Mutating a minibinder against a Xylella tail protein

The surface this binder covered on the Xylella tail protein had two parts: an exposed beta-strand edge and, beside it, a largely hydrophobic helical face running toward the C-terminus. The 76-residue minibinder paired its second strand with that edge and laid its first strand and two helices against the face. All structures and changes in binding described here were computed, not measured.

Target sequence: MEQALRSTKVKMASWLRTRSIRGLSDSLKVQHKILRRRLRTYRLRDQMKLWYGLDPIPFIWLQPKATASGVRGAGGRHIKGAFIATVRGKRQVFKRVGTARYPVAVQKADMYAPSITYIQKNLMDTPTFAARFFALFEHELKWRTQTPI

Starting binder: MSEREKKIEELFRKLKEALAAAEKTMKENAEEVFRFELEKSEGGIELTFTSNAEKVLADHLADLREIVEELQEAQK

The predicted pose of the binder on its target:
Amino acid sequence: MEQALRSTKVKMASWLRTRSIRGLSDSLKVQHKILRRRLRTYRLRDQMKLWYGLDPIPFIWLQPKATASGVRGAGGRHIKGAFIATVRGKRQVFKRVGTARYPVAVQKADMYAPSITYIQKNLMDTPTFAARFFALFEHELKWRTQTPI
Amino acid sequence: MSEREKKIEELFRKLKEALAAAEKTMKENAEEVFRFELEKSEGGIELTFTSNAEKVLADHLADLREIVEELQEAQK
């Protein structure tokens, strides 16, 4: 019994991780690869914890296009006064810090506010989690009844 | 069919019924069984999922444990 519950909790964490990556990727218009590297999962007794690293990402990763007033990117994003340039073989989106030509700053997209909104509205869904938890538990229990060692 | 095979078949039927009863209780009490907490911090957030299934389903889990143990013993 304890083994079936433990295995269920492990699989629930994996399922929540996958659901998080898919949902955030679709909502933020950001690649799964980027989000996958920023998510940690761990378990503490009767708890499962997911840490979402939501530091900004480089705007160059968002299919940027120059516009008359700046740079547009995926998800309806736009940075006024920004420009695309290549430095030492690396293409980036820059903006001048002040009124002078230099220094320039690499432009990044905010992940924090839109991710919090998505998680609160779509991932904290108790009925869906209860149904999935039980489906996984039933599978773990039935598997353990079919093949004695 | 042998008596052993009849016993095993009856135990799988009981397992199915016990699982259906447990599922009903879990669905009817989902908000008590599972809790989410969100903690904001610099550079990220932490989502905590707490399962209270062991407590809320205690009677169901005891029944299921007995059936599973009988199935494992009968299949030795």

Each step mutated the baseline, meaning the best binder so far, and was compared with it.

The first step combined p.Ala30His in the first helix with p.Gly44Leu in the second strand. Ala30 had grazed target Thr126 and Ala130, and Gly44 had only skimmed the area around target Trp51. The binder bearing both was predicted to perform like the baseline, and neither was kept. His30 hydrogen-bonded to target Thr126 and Leu44 rested on target Trp51, but these peripheral contacts apparently added little.

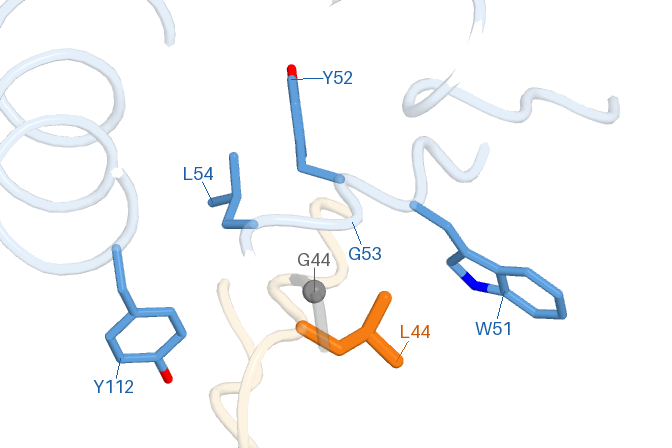
The p.Gly44Leu site with target Trp51, Tyr52 and Tyr112, showing the old residue in gray, the new one in orange and the target's residues in blue. Throughout, dashed lines are the polar contacts of just the one model drawn; the description keeps to bonds found in a majority of the models.

Next came p.Ile45Tyr and p.Leu47Trp in the second strand. Both old residues touched target Tyr52 and Ile119, among other hydrophobic neighbors. Per the model, binding moved downward from the baseline, so the pair was dropped. The rings made new hydrogen bonds, Tyr45 to target Tyr112 and Trp47 to the backbone of target Leu123, yet both lost target Ile119. Binder Ser41 also lost its hydrogen bond to target Tyr112. Together the rings may have crowded the space between strand and helix.

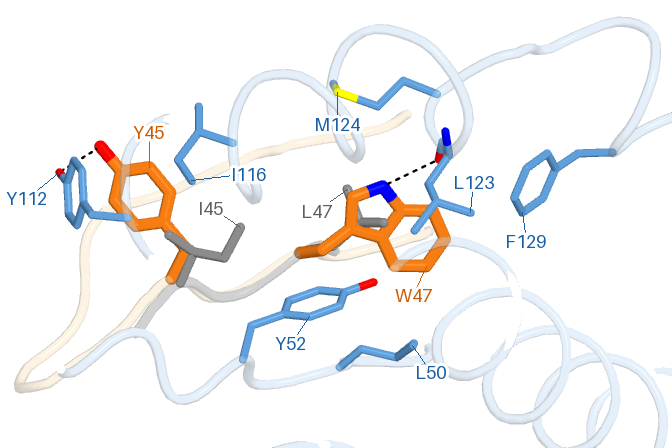
The p.Ile45Tyr and p.Leu47Trp sites with target Leu50, Tyr52, Tyr112 and Leu123.

The mutation p.Ser51Asn changed the end of that strand, where Ser51 made a backbone hydrogen bond with target Asp46. It was predicted to preserve the baseline's affinity and was not adopted. Asn51 kept the bond, as one might expect of an interaction that did not use the side chain.

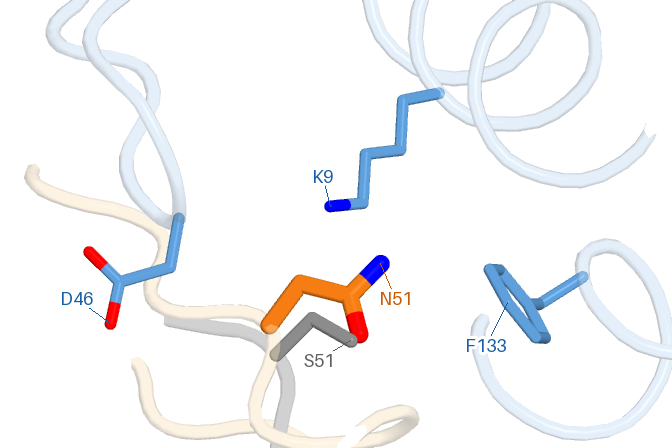
The p.Ser51Asn site with target Lys9, Asp46 and Phe133.

In the first helix, p.Leu15His replaced a leucine in only marginal contact with target Leu141 and Thr145. This binder underperformed the baseline in the prediction and was discarded. His15 was just as marginal, but binder Leu64, Leu71 and Gln75 lost contacts with target Phe137 or Thr145. Perhaps the leucine helped position the second helix in a way the more polar histidine could not.

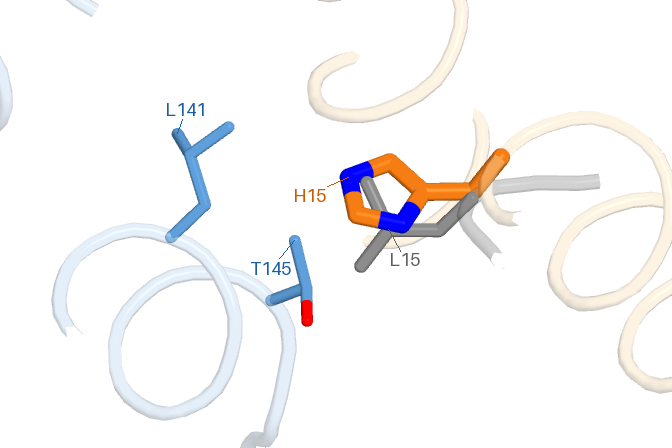
The p.Leu15His site with target Leu141 and Thr145.

Then p.Arg65Val removed a second-helix arginine that lay against target Met1 and formed a salt bridge with target Glu2. Modelled binding fell below the baseline, and the arginine stayed. Val65 kept the methionine contact but lost the bridge. That loss was one possible cause; another was that beta-branched valine sits poorly in helices.

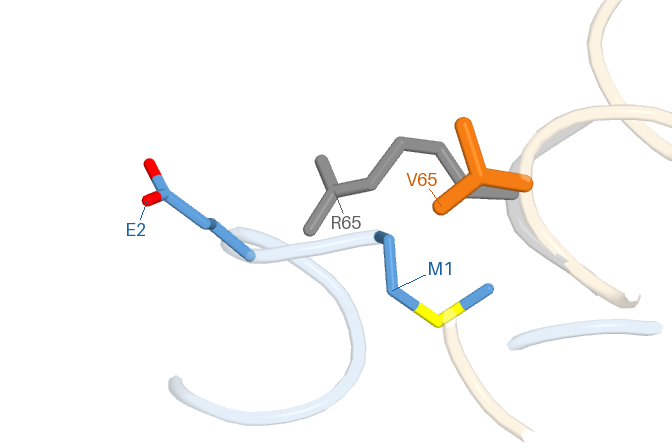
The p.Arg65Val site with target Met1 and Glu2.

The following step paired p.Leu19Met in the first helix with p.Glu37Asp in the first strand. Leu19 had leaned on target Phe134 and Glu138, while Glu37 had hardly reached target Met124. The pair was expected to leave affinity at the baseline level and was set aside. Asp37 remained peripheral, and Met19 additionally reached target Phe137 and Leu141. Methionine's flexibility may have cost what its reach gained.

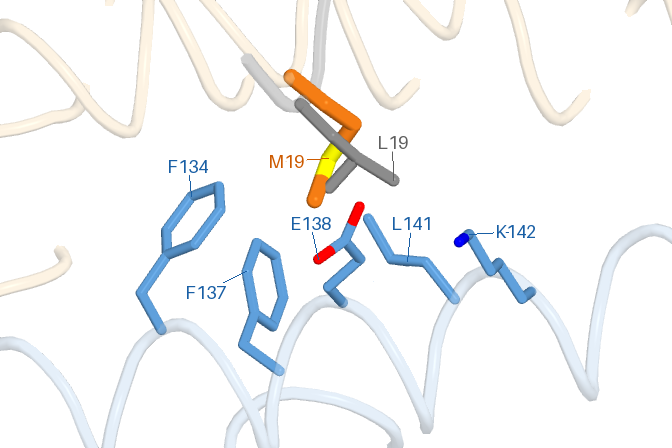
The p.Leu19Met site with target Phe134, Phe137, Glu138 and Leu141.

With p.Glu31Lys and p.Arg65Asn, a first-helix contact to target Thr126 was altered alongside the arginine's contacts to target Met1 and Glu2. The double mutant matched the baseline in the model and was not retained. Lys31 drew back from the threonine, and Asn65 kept only the methionine. The salt bridge had gone again, suggesting that its loss alone did not explain the valine result.

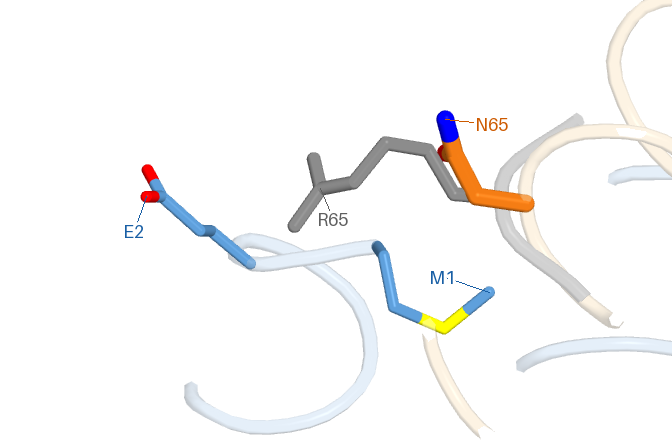
The p.Arg65Asn site with target Met1 and Glu2.

Another step brought together p.Leu19Met and p.Arg65Asn, replacing the leucine on target Phe134 and Glu138 and the arginine beside target Met1 and Glu2. Computed binding moved neither up nor down, leaving the baseline in place. Met19 again spread onto target Phe137 and Leu141, and Asn65 again lacked the bridge. Tolerance with a different partner strengthened the case that the bridge was dispensable.

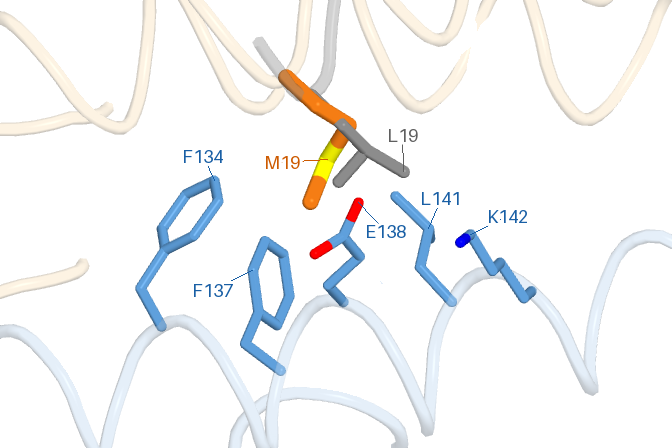
The p.Leu19Met site with target Phe134, Phe137, Leu141 and Lys142.

Next were p.Gly44Ser, at the glycine loosely adjoining target Trp51, and p.Gln75Leu, at a second-helix glutamine hydrogen-bonded to the backbone of target Thr145. They were predicted to maintain the baseline's affinity, and neither went forward. Ser44 touched target Trp51, while Leu75 could not make the hydrogen bond. Both interactions may have been too exposed to matter much.

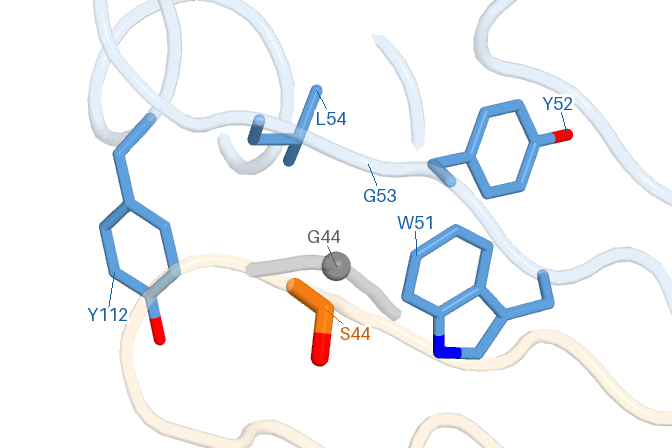
The p.Gly44Ser site with target Trp51, Tyr52, Gly53 and Leu54.

The mutations p.Leu19Val and p.Phe34Tyr both faced the target's helices. Leu19 touched target Phe134 and Glu138, and Phe34, in the first strand, touched target Thr126, Ala130 and Phe133. The binder bearing them was predicted to trail the baseline and was dropped. Both kept their partners, and Tyr34 added target Phe129, so the contacts did not explain it. A helical valine or a hydroxyl in nonpolar surroundings could have been responsible.

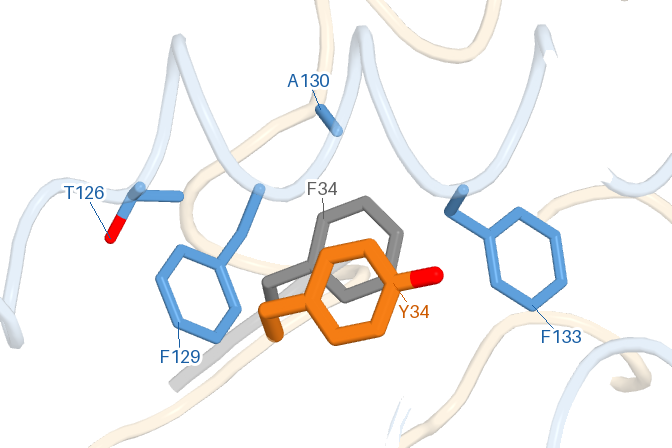
The p.Phe34Tyr site with target Thr126, Phe129, Ala130 and Phe133.

Late in the second helix, p.Leu71Glu replaced a leucine resting on target Thr145. Per the model, binding dropped far below the baseline, and the leucine stayed. Glu71 found no stable partner, and distant binder residues Ala22 and Met26 lost target Phe134 and Ala130, respectively. A charge at this hydrophobic position probably disturbed how both helices were seated.

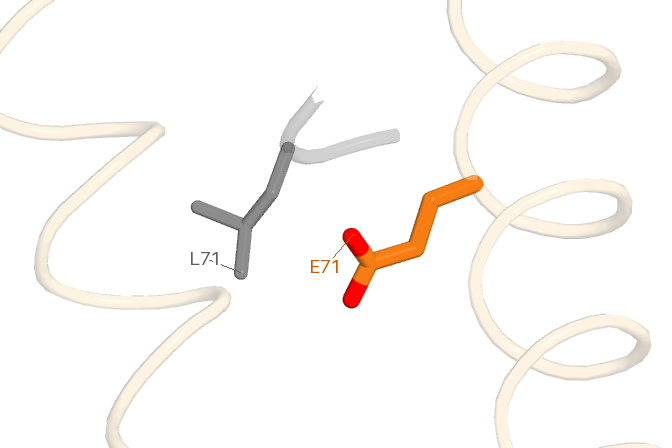
The p.Leu71Glu site, with the old binder laid onto the new pose and no target residue near enough to draw.

The single mutation p.Gln75Arg revisited the glutamine bonded to the backbone of target Thr145. Affinity was predicted to hold at the baseline level, so it was not taken up. Arg75 merely brushed target Thr145 and Ile149. As with leucine there, the hydrogen bond seemed expendable.

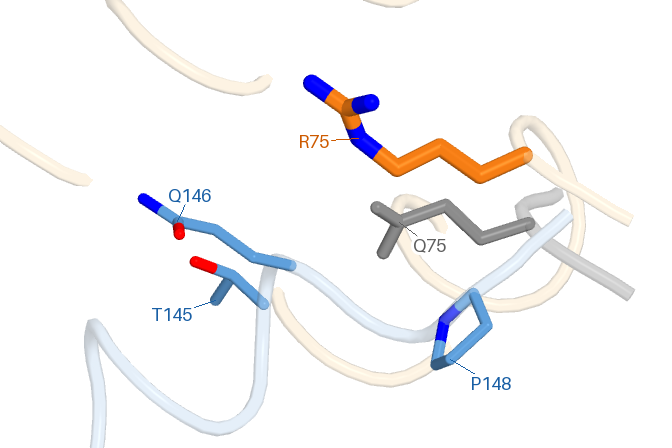
The p.Gln75Arg site with target Thr145, Gln146 and Pro148.

Then came p.Phe12Glu and p.Glu46Lys. Phe12, in the first helix, had slight contact with target Thr145, and Glu46, in the second strand, formed a salt bridge with target Lys49. This binder performed like the baseline in the model and was set aside. Glu12 grazed target Pro148, and Lys46 traded the bridge for contact with target Trp51. The charge reversal seemed tolerable, though the two effects could have cancelled.

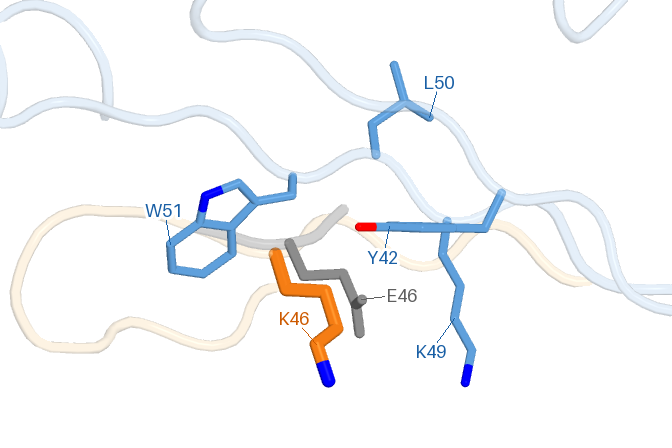
The p.Glu46Lys site with target Tyr42, Lys49 and Trp51.

In the second strand, p.Phe49Thr replaced a ring lying against target Met48 and Phe129, on a residue whose backbone paired with that methionine. Predicted binding moved upward, and this became the new baseline. Thr49 kept those contacts, while binder Phe34 gained target Phe129, and binder Glu31 and Phe36 made new interactions with target Thr126. Threonine suits strands, and its smaller size probably let the neighbors settle closer.

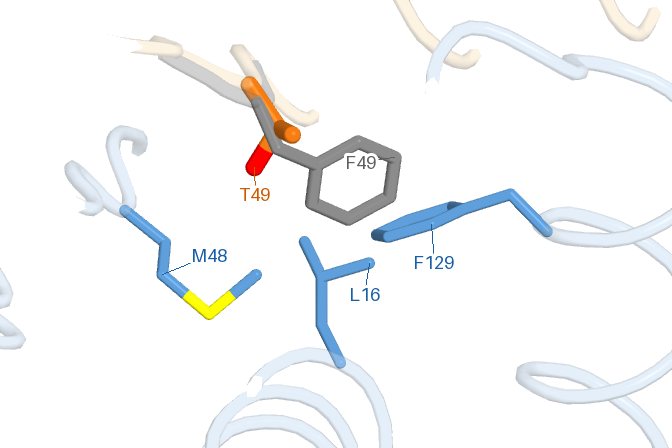
The p.Phe49Thr site with target Leu16, Met48 and Phe129.

On that background, p.Thr49Asp and p.Leu71Phe changed the threonine against target Met48 and Phe129 and the leucine against target Thr145. They were predicted to reduce affinity sharply, so the baseline stood. Asp49 kept its backbone pairing but lost target Phe129, and Phe71 left target Thr145, only skimming target Pro148. Either a carboxylate among hydrophobic residues or an oversized ring could have done the damage.

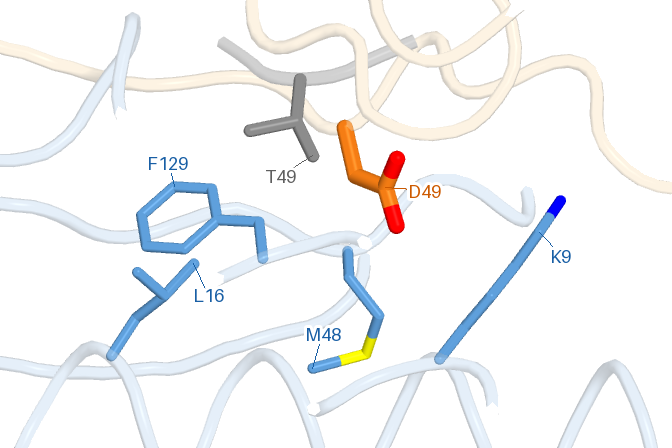
The p.Thr49Asp site with target Leu16, Met48 and Phe129.

The mutation p.Gly44Ser was then tried alone, at the glycine lightly touching target Trp51 through Leu54. The binder bearing it was computed to be level with the baseline, and glycine stayed. Ser44 again met target Trp51, suggesting that this position had room for a side chain but little use for one.

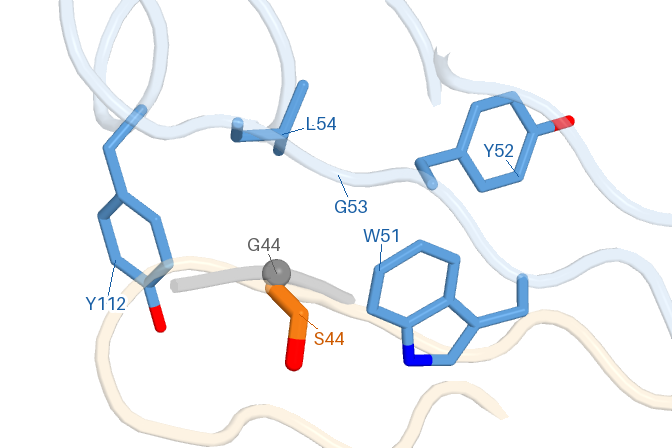
The p.Gly44Ser site with target Trp51, Tyr52, Leu54 and Tyr112.

Next, p.Phe12Gln was combined with p.Ile45Ala. In this baseline Phe12 rested on target Thr145, and Ile45 nestled among target Tyr52, Leu54, Ile116 and Ile119. Per the model, binding rose, and both mutations were carried forward. Gln12 hydrogen-bonded to the backbone of target Gln146, and it joined binder Leu15 and Lys16 against target Thr147. Ala45 kept only its backbone pairing with target Tyr52. Better engagement of the target's C-terminus or relief of crowding at the strand could explain the gain, but neither mutation was tested alone.

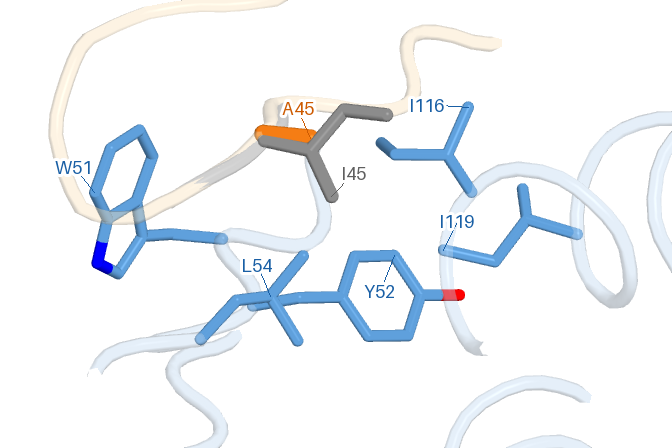
The p.Ile45Ala site with target Tyr52, Leu54, Ile116 and Ile119.

With p.Glu46Ile, the glutamate that touched target Trp51 and formed a salt bridge with target Lys49 became hydrophobic. This was predicted to preserve the baseline's affinity and was not kept. Ile46 touched both residues without the bridge, so charge seemed optional there.

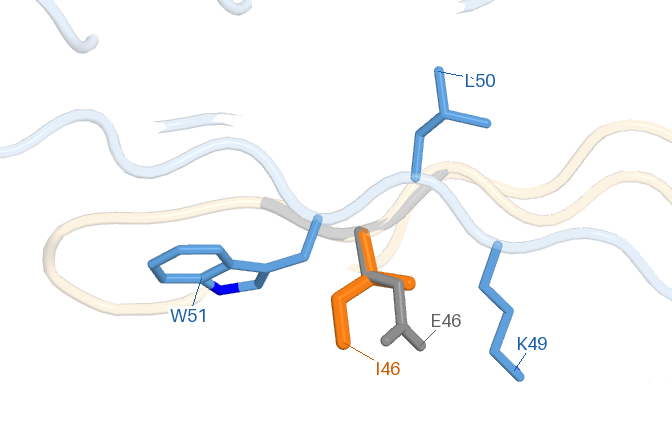
The p.Glu46Ile site with target Lys49, Leu50 and Trp51.

The best binder overall carried p.Phe12Gln, p.Ile45Ala and p.Phe49Thr. It was predicted to bind far better than the starting design, with a confidently modelled interface.

Final binder: MSEREKKIEELQRKLKEALAAAEKTMKENAEEVFRFELEKSEGGAELTTTSNAEKVLADHLADLREIVEELQEAQK

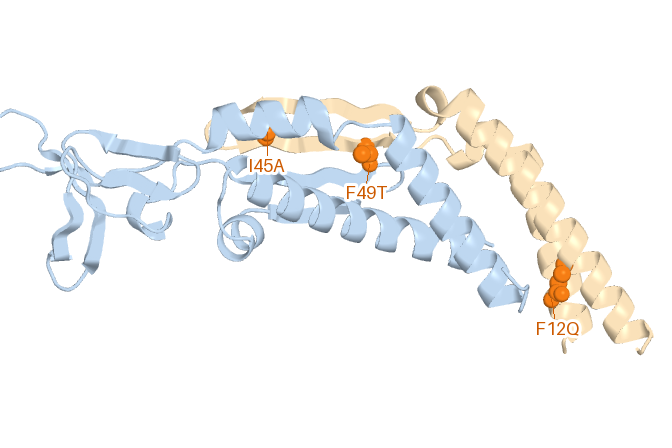
The whole final complex, with the target pale blue, the binder pale orange and the side chains that differ from the start as orange spheres.

For this target, the predictions favored backbone pairing from binder positions 43 to 51 along target Asp46 to Leu54, with modest side chains facing inward: threonine at 49, leucine at 47 and, alongside Gln12, alanine at 45. Binder Leu19, Met26, Phe34, Phe36, Leu38, Leu61 and Leu64 supplied hydrophobic cover for the helical face, including target Met124, Phe129, Phe133, Phe134 and Phe137, though most were never varied. Near the target's C-terminus, the model preferred leucines at binder positions 15 and 71 and accommodated a hydrogen-bonding glutamine at 12.

Binder positions 44, 46, 51 and 75 were permissive, and extra contacts or salt bridges were unreliable guides to predicted affinity. The predictions argued against glutamate at 71, histidine at 15 and valine at 65. They also disfavored three combinations whose members were never separated: large aromatics at 45 and 47, Val19 with Tyr34, and Asp49 with Phe71.